# Nanobody substitutions against an iron-only hydrogenase system regulator

The target, a bacterial iron-only hydrogenase system regulator: MHTYHLMGILISKRHACANTVQDILTKHGCIIRVRLGLHDGVGDACTEEGLVILQLAGEIAEINTMRDELNAVTGVTAEVLKLEAKQS

The starting nanobody, numbered sequentially along its chain: QVQLVESGGGLVQAGGSLRLSCAASGRTLKFYHLGWYRQAPGKQRELVAAIDYKGRTNYGDFVKGRFTISRGNAKNTVYLQMNSLSVEDTAVYYCAAFFIVPDTDTGRYVPRVMYWGQGTQVTVSS

Structure prediction before any mutation:
């Protein structure tokens, strides 16, 4: 059975959160296979929000810890989506 | 469901030693900071010692080299060796699992505790 984990990260305070979010992603970098990122030009200059989407591959314990760590940051919301192949 | 369970507290004479233990159950806290806080009656809870997931340690100023925090091989347990105890060390000691995050008001990095233990009483008699 193939299982995939995605994580959406919504960042609502650009200047207070961006460095901290990056530090957390770097801490857990070994479980990140794909990272689709913030709108750098717009986010840095004008926007209050950013969105990061990750594909994660690693221990579920580390995935859950990274979600919890991101959610501990004010202005950051992180949610994990688990996708499993349907049984036929 | 995460549960932190402290042990090793009790009554000890001044100048004595105690070793506190804390075990996590329910899931691994391998990537969390683990630590010990204490609260004496009528006082605010204060950090005693912390250890991060890489083994780096930090101590409250009042510790003055008397206490040593350590983390078990699986990183899901934490210990506090307390030496040269004095009556001022009398308090309930709490195990904590936490992250270091920026404070909303100041921007400084502060602990945000995700899980607390129920506490273990340490009483130092003269």
């Amino acid at each position: 059975m193939h299982t995939y984990h995605l994580m959406g990260i919504l960042i609502s305070k650009r200047h207070a959160c961006a460095n901290t979010v990056q530090d957390i992603l770097t801490k857990h970098g070994c479980i990140i296979r794909v990272r689709l990122g913030l709108h750098d030009g717009v986010g840095d200059a004008c926007t209050e929000e950013g969105l990061v989407i990750l594909q994660l591959a690693g221990e579920i314990a580390e995935i859950n810890t990274m979600r919890d760590e991101l959610n501990a940051v004010t202005g950051v919301t992180a949610e994990v989506l688990k996708l499993e192949a349907k049984q036929s | 469901q995460v549960q932190l369970v402290e042990s090793g507290g009790g009554l000890v004479q001044a100048g004595g030693s105690l070793r506190l233990s804390c075990a996590a159950s329910g899931r691994t806290l391998k990537f969390y900071h683990l630590g010990w806080y204490r609260q004496a009656p009528g006082k605010q809870r204060e950090l005693v010692a912390a250890i991060d997931y890489k083994g780096r340690t930090n101590y409250g100023d009042f510790v003055k080299g008397r206490f040593t925090i350590s983390r078990g091989n699986a990183k899901n347990t934490v210990y506090l060796q307390m030496n040269s105890l004095s009556v001022e060390d009398t308090a309930v000691y709490y195990c904590a699992a936490f992250f270091i995050v920026p404070d909303t008001d100041t921007g400084r990095y502060v602990p945000r505790v995700m899980y607390w233990g129920q506490g273990t009483q340490v009483t130092v008699s003269s």

All structures and effects on binding described here were computed, not measured.

## CDR3 and CDR1 along the target's A61–A72 helix

The first candidate changed V to L at position 101, in CDR3. It scored above the starting design and became the template, the design on which further substitutions were made. The starting nanobody could not be placed reliably on the target, whereas L101 now rested against target A72 and V73, where a helix gave way to a loop. The longer leucine probably reached this hydrophobic patch more easily.

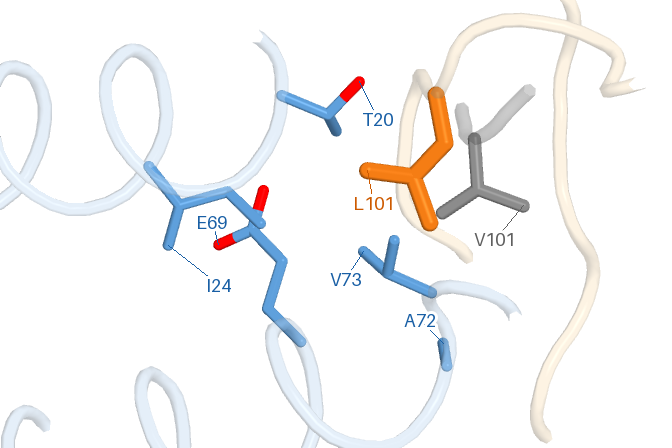
V to L at position 101, with the old side chain gray, the new one orange and target residues, including A72 and V73, blue. These views use one predicted model apiece and draw its polar contacts as dashes; some don't hold up in repeat predictions, and the text doesn't count them.

Substituting F to K at position 99, also in CDR3, had a strongly negative predicted effect. The phenyl ring had lain across target T65, D68 and E69, and with lysine no dependable pose emerged. Although the acidic neighbors might seem to invite a positive charge, broad packing apparently mattered more.

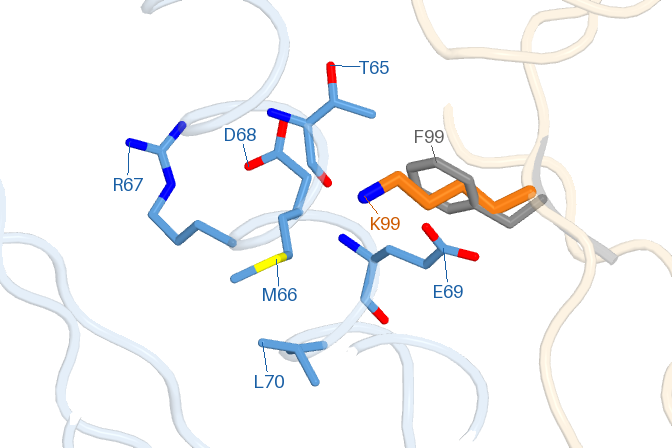
F to K at position 99, laid onto the template's pose beside target T65, D68 and E69.

In CDR1, a candidate with Y to N at position 32 scored far below the template. Y32 had touched target T65 and hydrogen-bonded to D68. Asparagine, though polar, was probably too short to replace the ring, and the binding mode became uncertain.

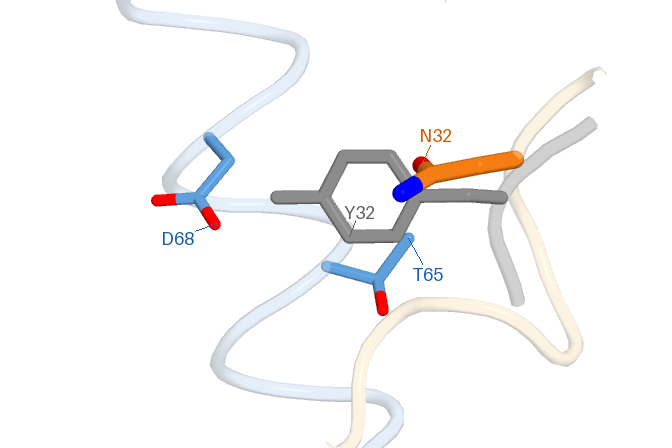
Y to N at position 32, near target T65 and D68.

Changing Y to F at position 32 was expected to enhance affinity, and this candidate became the template. F32 kept the contact with target T65 while giving up the hydrogen bond to D68. The ring therefore seemed to be the useful part of tyrosine; its hydroxyl may not have repaid the cost of shedding water.

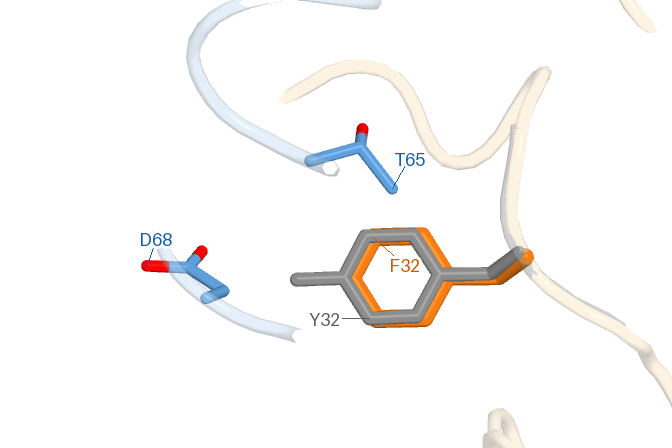
Y to F at position 32, near target T65 and D68.

The next candidate combined R to Y at position 27, F to S at position 32 and R to W at position 112. Predicted binding was much weaker, with no reliable pose. In the template, binder R27 formed a salt bridge with target D68, F32 met target T65, and R112 hydrogen-bonded to the backbone of target A72. Disrupting any of these could have been responsible.

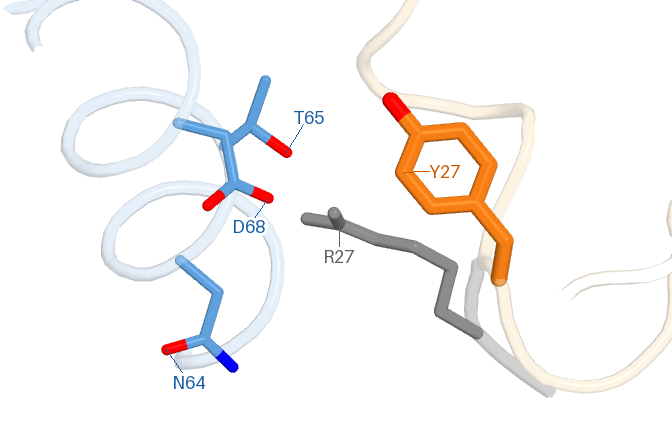
R to Y at position 27, laid onto the template's pose near target N64, T65 and D68.

## The rim and center of the interface

Together, T to S at position 28, H to D at position 33 and V to I at position 113 had a positive predicted effect, and all three entered the template. Binder T28 had rested on target A61, which the smaller serine only grazed. Positions 33 and 113 made no lasting target contact before or after. The contacts did not explain the gain, and no single substitution could be credited.

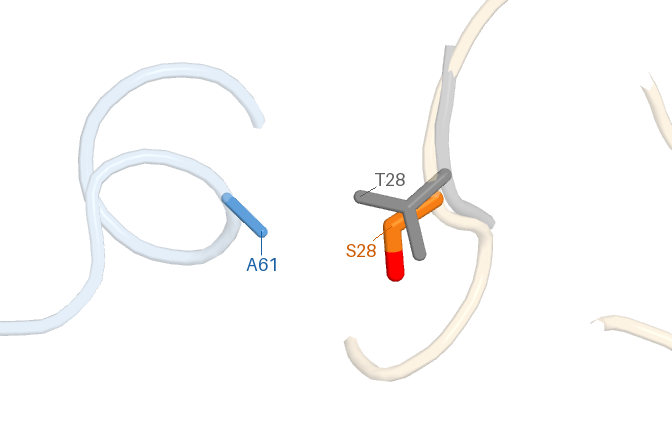
T to S at position 28, beside target A61.

With I to H at position 113, the candidate scored far below the new template. Neither residue engaged the target consistently, so the cause was unclear. A polar ring in place of a branched aliphatic side chain may have altered the shape of CDR3.

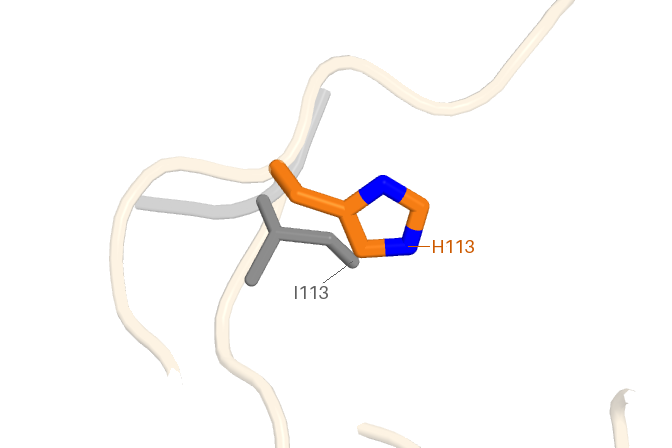
I to H at position 113, with no target residue near enough to be drawn.

The substitution F to L at position 99 was predicted to destabilize the complex greatly. The packing against target T65, D68 and E69 gave way to an unresolved pose. Since leucine is also hydrophobic, this site seemed to depend on the size or flat face of phenylalanine.

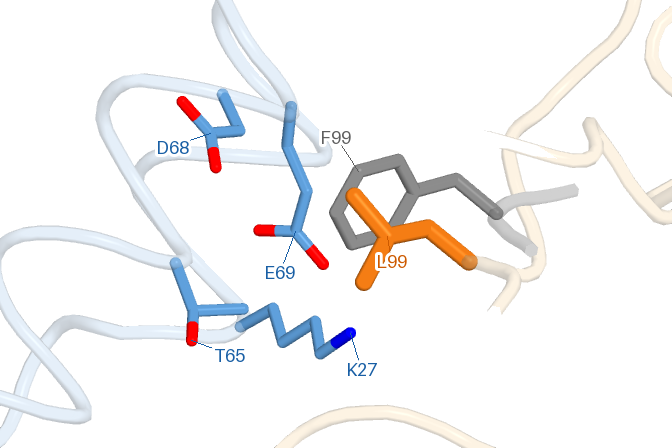
F to L at position 99, among target K27, T65, D68 and E69.

## Polar contacts with target E59, A72 and D23

In CDR1, K to L at position 30 was expected to reduce affinity sharply. K30 had formed a salt bridge with E59 in a target loop, while leucine found no steady partner. Binder F31 left target E59 and A61, gaining a backbone hydrogen bond with target K27 and packing against H28. Binder F99 lost target D68, and binder Y109 gained a hydrogen bond to target T20. The salt bridge may thus have held the surrounding interface in register.

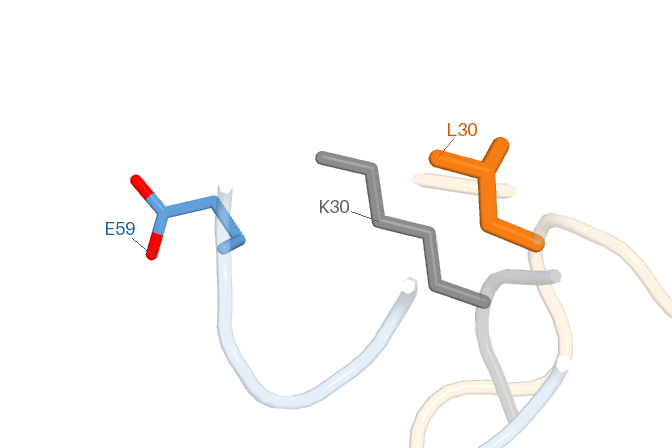
K to L at position 30, beside target E59.

Changing R to N at position 112 made predicted binding far weaker. Arginine had donated a hydrogen bond to the backbone of target A72, and the candidate could not be positioned with confidence. Asparagine can also donate hydrogen bonds but probably lacked the reach.

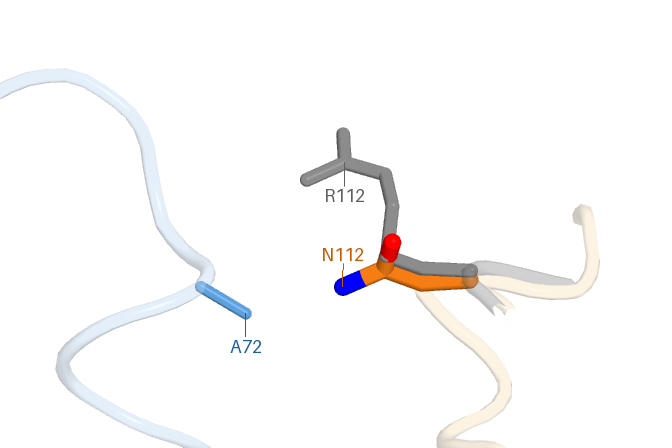
R to N at position 112, laid onto the template's pose beside target A72.

For K to S at position 30, the predicted effect was strongly negative. Serine could not reproduce the salt bridge to target E59, and no clear binding mode remained. With both a hydrophobic and a small polar replacement faring badly, lysine's charge and length were the likely requirements.

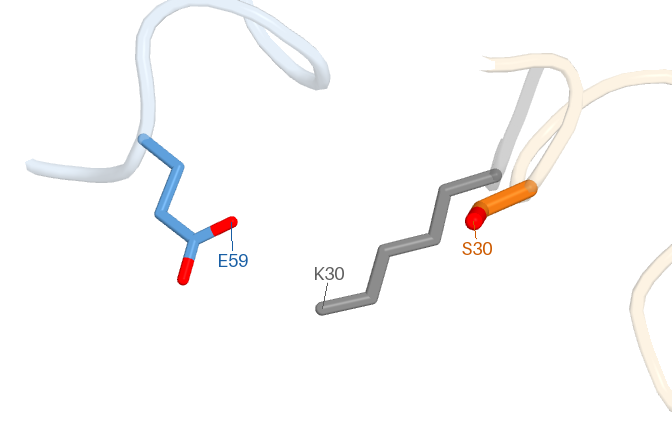
K to S at position 30, beside target E59.

A candidate carrying Y to V at position 109, in CDR3, scored below the template. Tyrosine had hydrogen-bonded to D23 on another target helix, whereas valine, short and without a hydroxyl, made no persistent contact. A new hydrogen bond from binder R27 to the backbone of target N64 apparently did not compensate, although the penalty was milder than at positions 30 and 112.

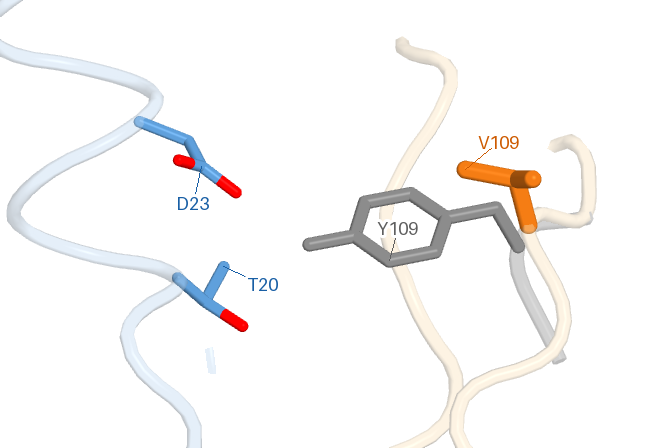
Y to V at position 109, near target T20 and D23.

## The CDR loops across the target's helices

Combining S to G at position 28, F to L at position 31 and F to Y at position 99 was predicted to destabilize the complex severely, and the pose became uncertain. Binder S28 had only brushed target A61, but F31 had covered target E59, A61, E62 and T65, with binder F99 continuing along the helix. Disturbed ring packing was a plausible cause, though glycine could also have loosened CDR1.

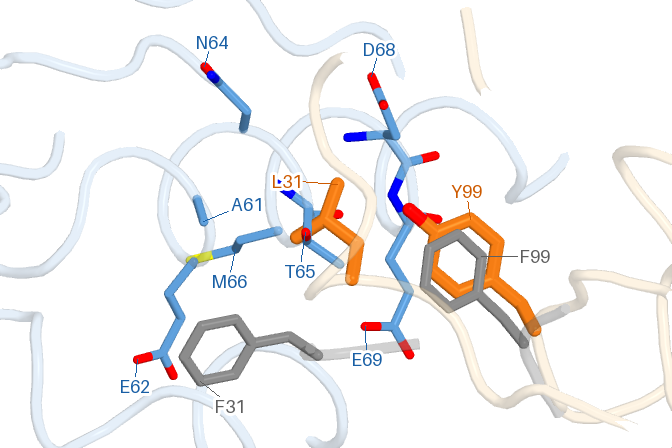
F to L at position 31 and F to Y at position 99, laid onto the template's pose near target A61, E62, T65, D68 and E69.

Another candidate joined R to L at position 27, F to K at position 99 and Y to K at position 115. It scored far below the template and had no trustworthy pose. Leucine removed the charge that paired with target D68, a residue that binder Y115 had scarcely reached. K99 had already been damaging alone in an earlier template and might have sufficed here.

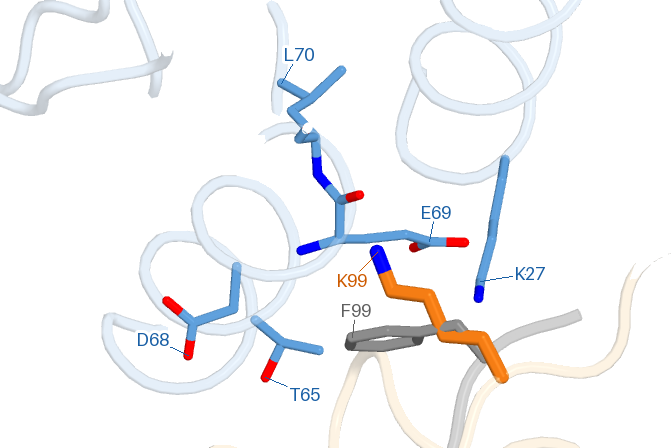
F to K at position 99, laid onto the template's pose among target K27, T65, D68 and E69.

The substitution R to Y at position 112 was expected to reduce affinity greatly. Tyrosine leaned against target A72 but did not keep the hydrogen bond to its backbone, and binder M114 shifted from target A72 to D68. Taken with the asparagine result, this suggested a need for a long, flexible donor, well suited to the exposed carbonyls at the end of a helix.

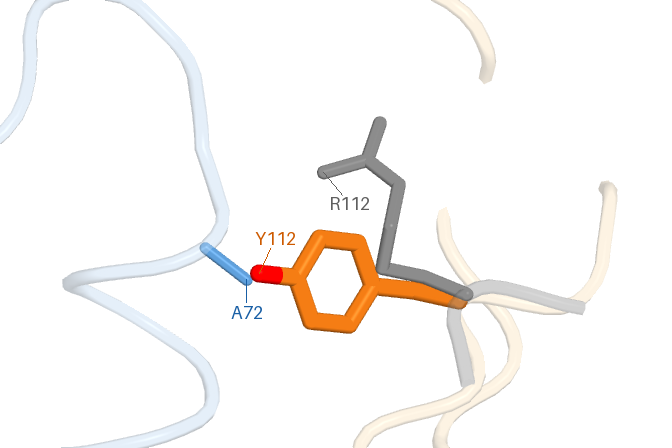
R to Y at position 112, beside target A72.

With F to Q at position 32, Y to E at position 53 and T to L at position 104, predicted binding was much weaker and the placement unreliable. The candidate lost the rings that had met target T65 and, from CDR2, target K27. Binder T104 had made only glancing contact with target T74. The missing rings were the likelier cause, but the effects could not be separated.

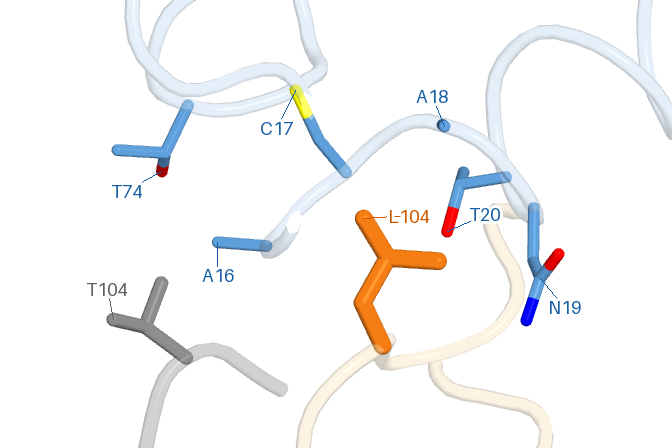
T to L at position 104, laid onto the template's pose near target N19, T20 and T74.

Changing M to N at position 114 had a large negative predicted effect. Methionine had nestled against target A72, and without it the model settled on no convincing arrangement. A shorter, polar amide was presumably a poor partner for the alanine methyl group.

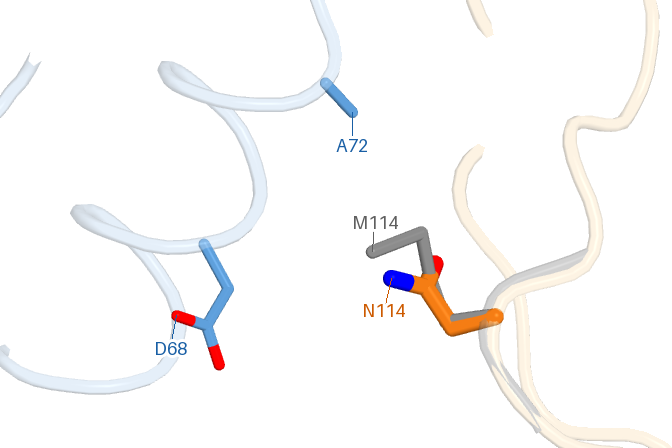
M to N at position 114, laid onto the template's pose near target D68 and A72.

A candidate with R to H at position 27 scored far below the template. Arginine had formed a salt bridge with target D68 despite lying near the like charge of target R67. Histidine hydrogen-bonded to D68 and touched target N64, while binder F31 lost contact with target E59. A shorter, mostly neutral side chain apparently could not replace the ion pair.

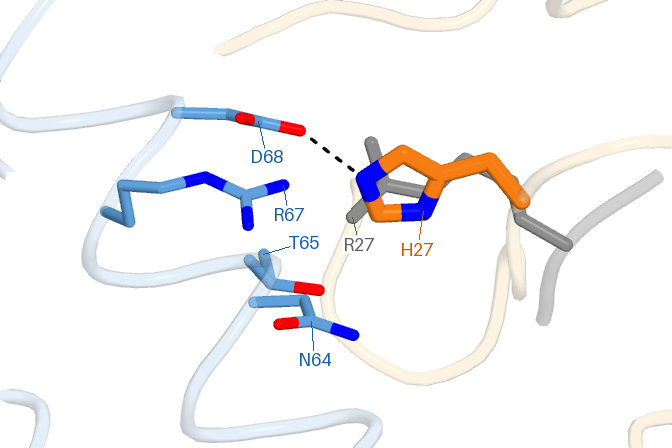
R to H at position 27, near target N64, T65, R67 and D68.

## The interface as a whole

The best design carried T to S at position 28, Y to F at position 32, H to D at position 33, V to L at position 101 and V to I at position 113. It scored far above the starting nanobody, and its interface was predicted with moderate confidence.

Its sequence: QVQLVESGGGLVQAGGSLRLSCAASGRSLKFFDLGWYRQAPGKQRELVAAIDYKGRTNYGDFVKGRFTISRGNAKNTVYLQMNSLSVEDTAVYYCAAFFILPDTDTGRYVPRIMYWGQGTQVTVSS

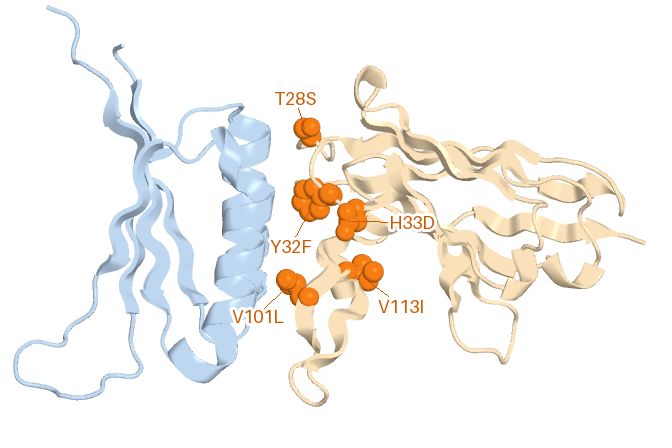
The whole complex, with the target pale blue, the binder pale orange and side chains differing from the start as orange spheres.

The predictions favored hydrophobic packing along the target's A61–A72 helix: binder F31, F32 and F99 around target T65, and binder L101 and M114 around target A72. On the other helix, binder Y53 met target K27 and binder P102 met target T20, although neither these positions nor position 31 was tested alone.

Around this core, the predictions favored long side chains with specific polar partners. Binder R27 and K30 paired with target D68 and E59, binder R112 reached the backbone of target A72, and binder Y109 hydrogen-bonded to target D23. They disfavored removing the rings at positions 32, 99 or 109, neutralizing positions 27, 30 or 112, and placing histidine at 113 or asparagine at 114.